# Recognizing a proline-rich surface on an amino acid binding protein

A tryptophan sits in a target loop directly after a pair of prolines, making a short run of rings against which a binder can pack. The target is an amino acid ABC transporter substrate-binding protein from Actinomycetes, and the binder is a 73-residue minibinder. All structures here are models, and every verdict on binding comes from computation rather than measurement.

Target sequence: MSHRARAAIAASLIVGLGLAGCGVRPADVDGTLATVEDSGVLRAGVSENPPWSSISGAEPTGSEVTLIERFAARHGAEVEWRAGTEEVLVDALHAGSLDVVVGGLTDATPWLDDAAVSDVYTEVVSPTGETEKHVMLTRAGENGLLMELETFLREEVDG

Starting binder: QKNKKLLKDLTEEEIEKIIDELNKDDPDYTPADKKYYLAVALLYKKIFGDELTEDEFKDFLKQWKKAVEAKKQ

Here is the predicted structure of the unmutated complex.
């Protein structure tokens, strides 16, 4: 009688842990996307670079600001913006106090050692004839967040 | 009474005219500058087309042009 009840409890505990790690999507090393979804807050850095972003007014504006606000809303979150220079914001991203950084960055960004760089989401030819290939930054190792951001940007821009 | 026409309803030709009018008195305005303004404007149309009015879009271009001019000085 009593032996059957003990065996059933032990079996249930083991199965649940073993299957959670199978890769339906890339994992975040520090669980950033899950934390954003659970807290309802995406922490984003923004630097001054019109027309992509502007921090000159009371609130950040620009195409990349709107894109991040829409991305956050898709995950049930509002954006907490931190304005600053690229170096200050990338330091914050590396330290884990920001989840994403925008500011008209390109694939020529010097921050490859400090952050994960998204796929190019749009290209424009500058007045000097150079092709600007625009990207955004996420914290290194948060590959689920990065993939979801890249998928979102492709949908919004290529659409 | 404000202009209620949305950015999504502007044709590429209408956007080009707005860009040319913005720059009509600028002796440094080049065809390459026009192409750049247009590329960004078309991206804005795709992202903001049903949210911005024509007048708000013109204001954006004016502010962007001011930022560009400030960097040249």
């Amino acid at each position: 009688m009593s032996h059957r009840a003990r065996a059933a409890i032990a079996a249930s505990l083991i199965v649940g842990l073993g299957l959670a790690g199978c890769g339906v999507r890339p994992a975040d090393v520090d669980g950033t996307l899950a934390t954003v979804e659970d807290s309802g807050v995406l922490r984003a850095g923004v630097s001054e670079n019109p027309p992509w972003s502007s921090i000159s007014g009371a609130e950040p504006t620009g195409s990349e600001v709107t894109l991040i606000e829409r991305f956050a809303a898709r995950h049930g979150a509002e954006v907490e913006w931190r304005a600053g220079t690229e170096e200050v914001l990338v330091d914050a991203l590396h330290a884990g106090s920001l989840d994403v950084v925008v500011g008209g960055l390109t694939d020529a960004t010097p921050w490859l050692d400090d952050a994960a760089v998204s796929d190019v989401y749009t290209e424009v030819v500058s007045p000097t004839g150079e092709t600007e290939k625009h990207v955004m930054l996420t914290r290194a190792g948060e590959n689920g967040l990065l993939m979801e951001l890249e998928t979102f940007l492709r949908e919004e821009v290529d659409g | 009474q404000k202009n209620k026409k949305l950015l999504k309803d502007l044709t590429e030709e209408e956007i080009e005219k707005i860009i040319d009018e913005l720059n009509k008195d600028d002796p440094d305005y080049t065809p390459a500058d026009k192409k750049y303004y247009l590329a960004v404007a078309l991206l804005y149309k795709k992202i903001f087309g049903d949210e911005l009015t024509e007048d708000e879009f013109k204001d954006f271009l004016k502010q962007w042009k001011k930022a560009v001019e400030a960097k040249k000085q």

The target's P50, P51 and W52 form this loop. The site also includes a helix bearing S63, T66, L67 and R70, a helical stretch around V157, and a strand that runs through V124 and V125 into a loop at P127. The binder lays its second helix across these features, while its third helix meets P50 and P51. Every replacement below is in the binder and is made on the running best, initially the starting design.

## Trial 1: A39→G and A67→E

The predicted affinity with A39→G and A67→E is an improvement over the starting design. In the second helix, glycine gives up most of alanine's contact with target V124. In the third, glutamate packs on target P50 as alanine did. Elsewhere, binder L43 gains target T122 and binder Y44 packs on target P51, while binder Y36 loses its hydrogen bond to target E132 and binder V40 leaves target W52. The helix may be settling differently, but neither replacement can be credited alone. Both are carried forward.

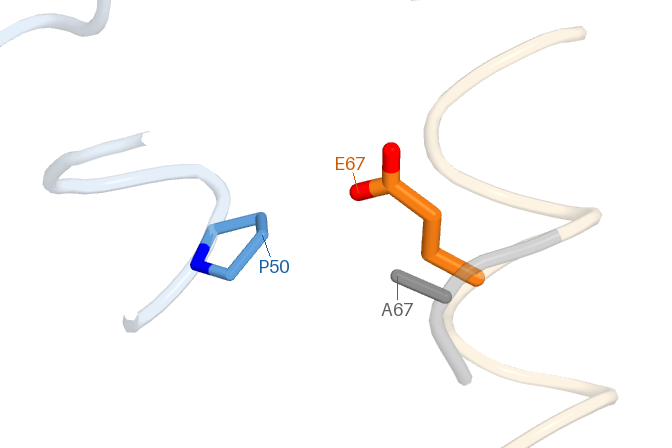
A67→E beside target P50, with the old side chain gray, the new one orange and target residues blue. Throughout, dashed lines are the polar contacts of just the one model drawn; the discussion ignores those that don't recur across predictions.

## Trial 2: F48→S

F48→S is predicted to be unfavorable for binding. The phenylalanine, at the end of the second helix, covers target S63 and T66, whereas serine only grazes target T66 and R70. Even polar residues offer carbon surface to a ring, and losing that cover probably explains the decline. F48 stays.

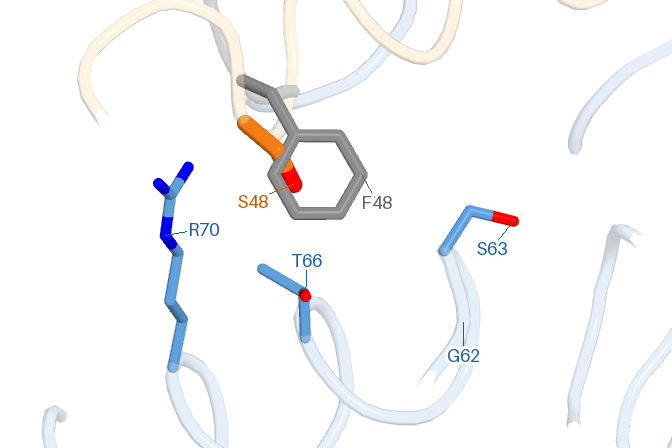
F48→S near target G62, S63, T66 and R70.

## Trial 3: L43→M

Swapped into the running best, L43→M impairs modelled binding. From the second helix, leucine reaches target W52, T122 and V157. Methionine keeps W52 but exchanges the other two for target S63. Both side chains are hydrophobic, so the likely difference is shape, with a branched tip filling this space better than a flexible chain. L43 stays.

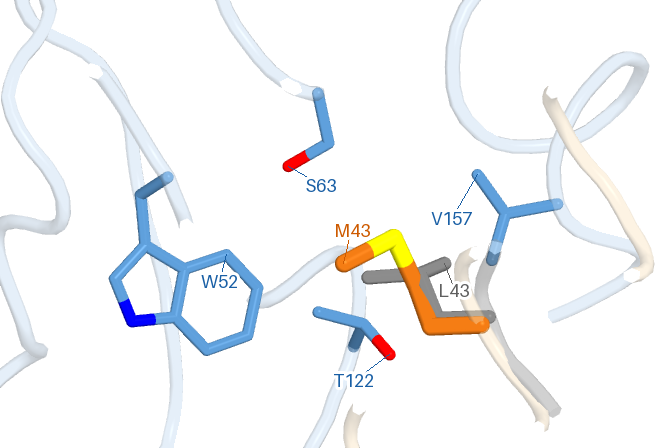
L43→M among target W52, S63, T122 and V157.

## Trial 4: E67→D

On this prediction, E67→D would leave binding about the same. The shorter acid still packs on target P50, suggesting that glutamate's extra reach matters little. The running best keeps E67.

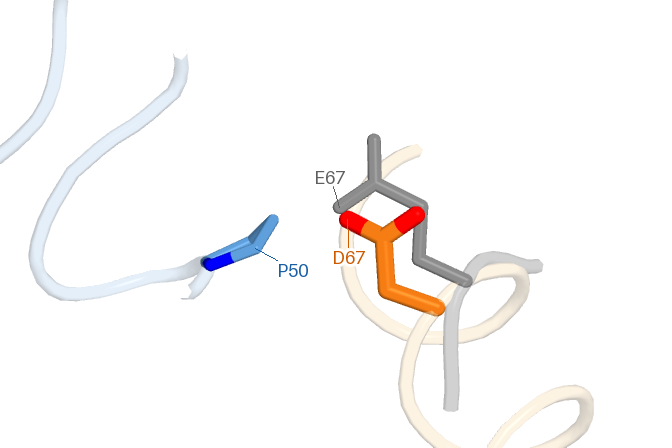
E67→D beside target P50.

## Trial 5: D33→M

With D33→M, computed affinity rises above that of the running best. Aspartate, early in the second helix, only skims target P127, and methionine packs against it. A long nonpolar chain plausibly suits the proline ring better than a short carboxylate that prefers water. The gain comes even though binder Y36 loses target V124 and binder L43 loses target T122. M33 is carried forward.

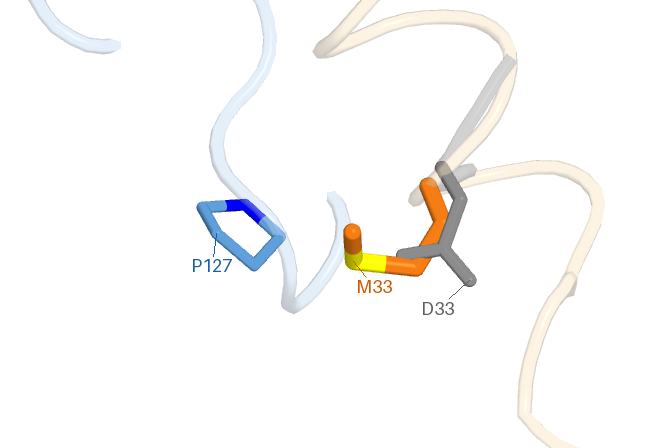
D33→M beside target P127.

## Trial 6: A32→L and E67→Y

Together, A32→L and E67→Y are expected to be neutral for binding. Alanine lies lightly along the target from V125 to G129, while leucine packs on P127, T128 and G129. Tyrosine takes over glutamate's contact with target P50, and binder Y36 loses target V125. The added bulk brings no net benefit, perhaps because new contact is offset by lost contact. Neither replacement is kept.

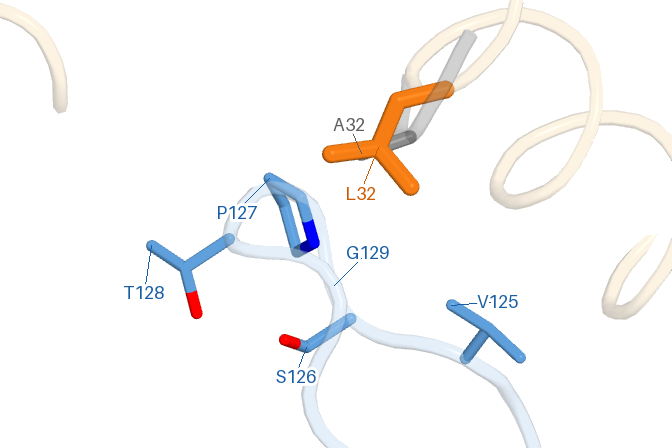
A32→L along target V125 through G129.

## Trial 7: A32→G

Introducing A32→G weakens predicted binding. Without the methyl group, the light contact shrinks to target S126 and P127. That small surface may matter, or glycine's flexibility may loosen the start of the second helix. A32 stays.

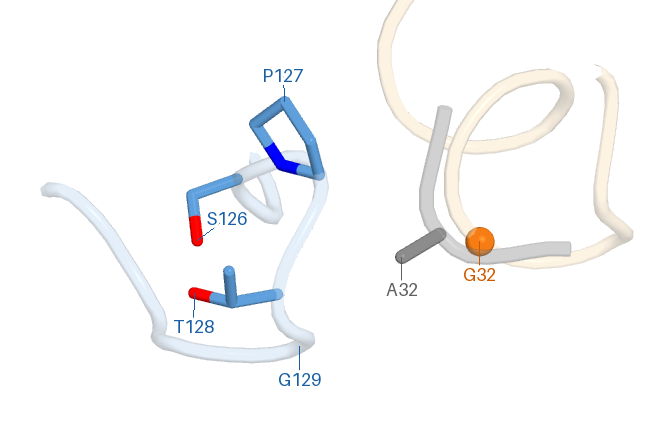
A32→G near target S126, P127, T128 and G129.

## Trial 8: I47→L and W64→Y

By the model, I47→L with W64→Y would make binding much weaker. Leucine, late in the second helix, retains the packing on target L67 and the backbone hydrogen bond to target R70. Tyrosine, in the third helix, meets target P50 and P51 as tryptophan did. These contacts do not explain so large a loss, and the two effects cannot be separated. Both replacements are discarded.

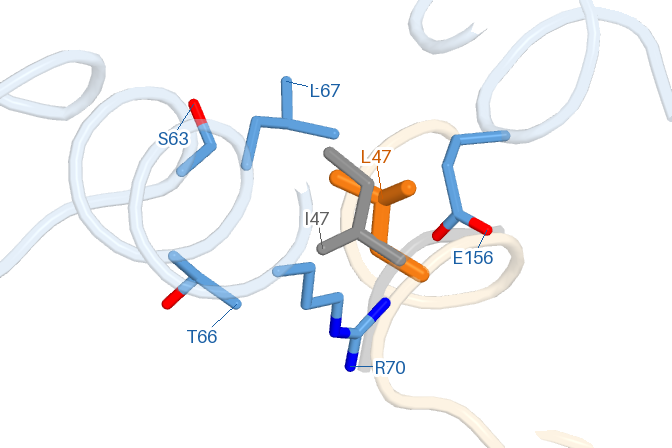
I47→L near target S63, T66, L67, R70 and E156.

## Trial 9: Y44→E and W64→V

Predicted affinity for Y44→E with W64→V shows a decline from the running best. Y44, in the second helix, hydrogen-bonds to the backbone of target P51 and packs on P51 and S63. Glutamate makes no lasting contact and, when charged, cannot donate a hydrogen bond as tyrosine can. Valine keeps target P51 but loses P50, while binder L43 regains target T122. Losing the tyrosine is a plausible cause, though valine may contribute. Neither is kept.

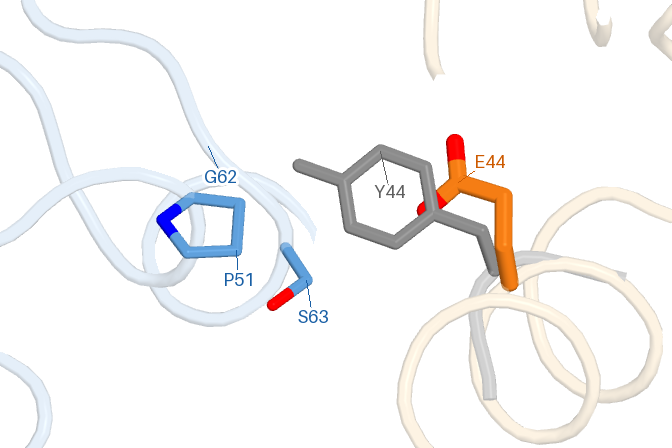
Y44→E near target P51, G62 and S63.

## Trial 10: A32→V and Y36→F

The pairing of A32→V and Y36→F is neutral for computed binding. Valine brushes the same target stretch as alanine, and phenylalanine preserves the packing on target V125, S126 and P127. The ring at binder position 36 therefore seems more important than its hydroxyl. The running best is unchanged.

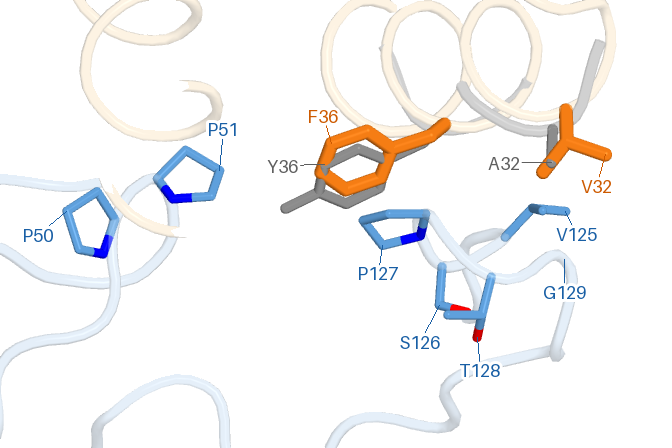
Y36→F and A32→V with target P50, P51 and V125 through G129.

## Trial 11: A32→F and I47→E

Placed in the running best, A32→F and I47→E severely impair predicted binding. The model no longer positions the binder reliably, so new contacts cannot be read. Phenylalanine might crowd the target's P127 loop, and glutamate would put a charge where isoleucine meets the hydrophobic target L67. Either could be responsible, and both are dropped.

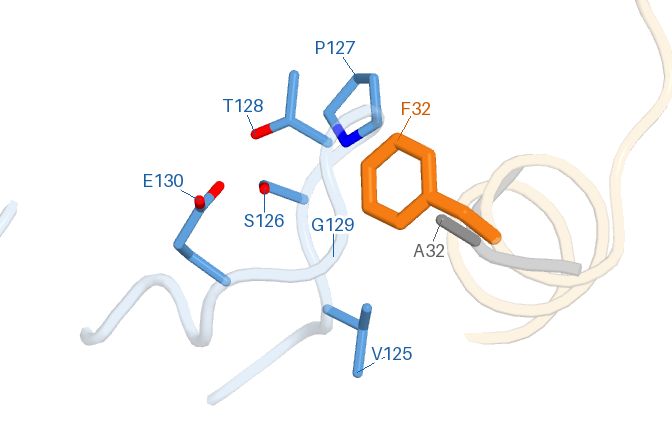
A32→F near target V125 through E130, with the variant laid onto the earlier design's pose.

## Trial 12: F48→T

According to the prediction, F48→T would make binding weaker. Threonine holds target T66 but loses S63. Binder Y44 picks up target G62 and binder D50 forms a salt bridge with target R70, yet these gains do not compensate. As with serine, a small polar group seems a poor substitute for the broad ring. F48 stays.

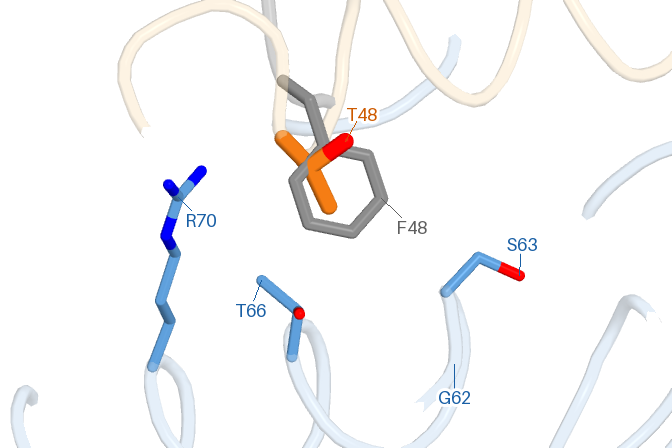
F48→T near target G62, S63, T66 and R70.

## Trial 13: Y44→G and K71→V

Modelled affinity with Y44→G and K71→V falls far below that of the running best. Glycine removes the tyrosine's hydrogen bond to target P51 and its packing on P51 and S63. Valine, late in the third helix, loses lysine's faint contact with target N49 and P50, while binder L43 regains target T122. The tyrosine has far more contact to lose and is the likelier cause, though it is not changed alone. Neither replacement is kept.

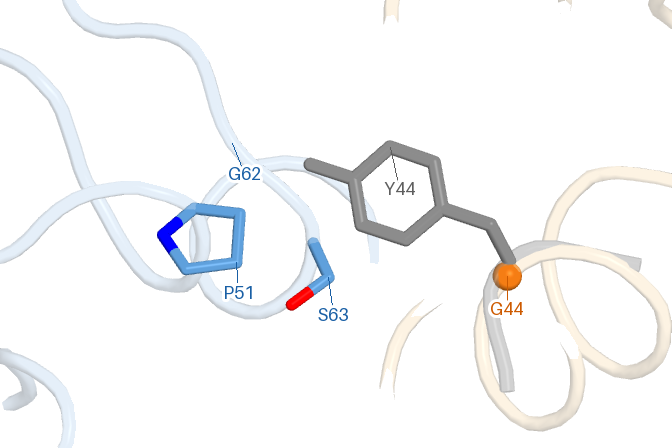
Y44→G near target P51, G62 and S63.

## Trial 14: I47→N

I47→N is predicted to be strongly unfavorable for binding. Isoleucine packs on target L67 and hydrogen-bonds through its backbone to target R70, but with asparagine no dependable binding arrangement emerges. This single replacement shows how sensitive the position is. A polar amide probably suits the leucine surface poorly and may also unsettle the helix end. I47 stays.

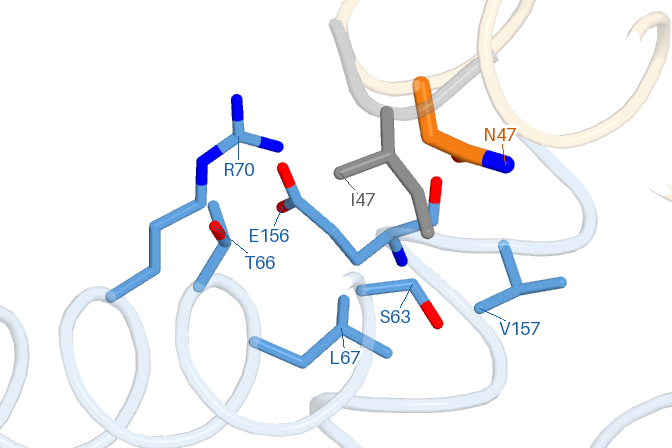
I47→N near target S63, T66, L67, R70, E156 and V157.

## Trial 15: W64→L and E69→K

Swapped into the running best, W64→L and E69→K boost predicted binding. Leucine keeps target P51 and gives up P50, and binder V68 now packs on target P127. Position 69 has no persistent target contact with either charge. The smaller residue at 64 may let the third helix settle differently, or lysine may act indirectly, so the credit belongs to the pair. Both are carried forward.

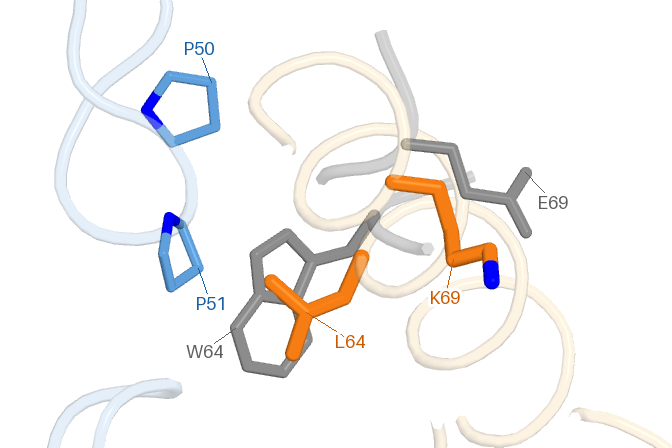
W64→L and E69→K, shown with target P50 and P51.

## Trial 16: K46→R and I47→F

On this prediction, K46→R with I47→F would make binding far weaker. Arginine packs on target V157 but lacks lysine's hydrogen bond to its backbone. Phenylalanine keeps target L67 and the backbone bond to R70, but trades T66 for E156 and V157, while binder L43 loses target V157. The ring may intrude on its neighbors' space, and the missing hydrogen bond may add to the cost. Both are discarded.

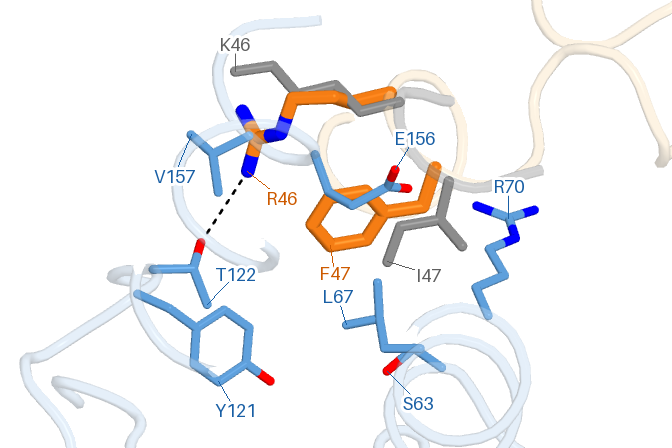
I47→F and K46→R among target S63, L67, R70, Y121, T122, E156 and V157.

## Trial 17: D28→E and E56→D

Expected affinity with D28→E and E56→D shows no real departure from the running best. Position 28 lies in a binder loop and position 56 in the third helix. Neither touches the target consistently before or after, and both keep their charge, which fits the lack of effect. Neither replacement is adopted.

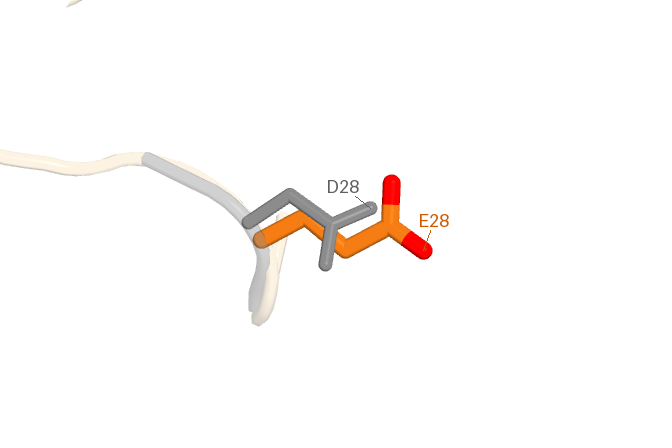
D28→E, with no target residue close enough to be drawn.

## Trial 18: L10→M and D50→E

L10→M with D50→E is computed to be neutral for binding. Both are conservative replacements in binder loops, without stable target contact in either form. Binder L43 regains target T122, to no evident benefit. The running best is unchanged.

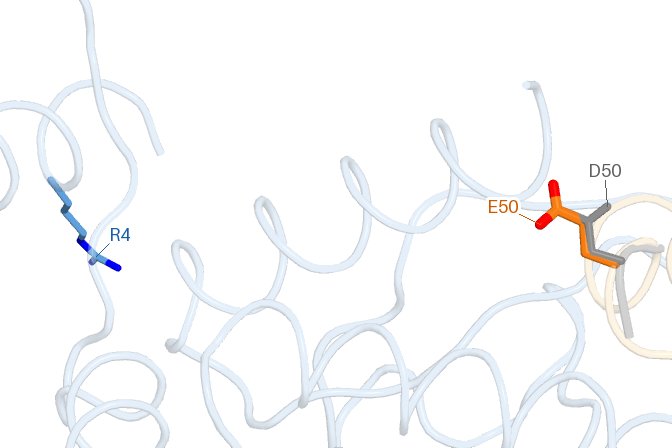
D50→E, shown with target R4.

## What the target asks of a binder

The best design overall is that of trial 15, which carries D33→M, A39→G, W64→L, A67→E and E69→K. Its interface is modelled with confidence, and it is predicted to bind far better than the starting design.

Final binder: QKNKKLLKDLTEEEIEKIIDELNKDDPDYTPAMKKYYLGVALLYKKIFGDELTEDEFKDFLKQLKKEVKAKKQ

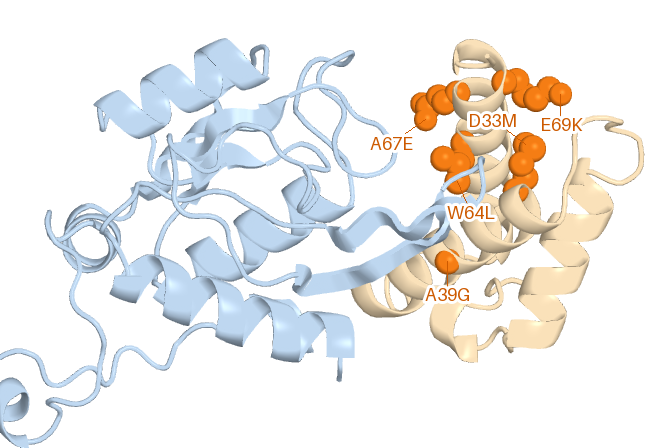
The final complex, with the target pale blue, the binder pale orange and side chains that differ from the start as orange spheres.

The predictions favor an interface built on the binder's second helix, with closely fitted side chains. Branched L43 suits target W52 and V157. Y44 supplies a ring and a hydrogen bond at target P51, and F48 covers target S63 and T66. I47, against target T66 and L67, appears the least forgiving: every variant that changes it suffers a large predicted loss, although only asparagine is tested alone. Binder K46, bonded to the backbone of target V157, and binder E51, paired with target R70, provide polar contacts whose separate worth is untested.

Around the target's prolines, the predictions favor nonpolar contact. Binder M33 on target P127 is the one gain traced to a single replacement, and beside it position 36 appears to accept either tyrosine or phenylalanine. Binder V40, F60 and L64 pack on target P51, where position 64 does not require tryptophan. Binder positions 32 and 67 allow some variety.

The changes to avoid, on these predictions, are glycine at binder position 32, methionine at 43, small polar residues at 48, and probably any loss of Y44 or I47. Conservative replacements away from the interface offer no predicted gain.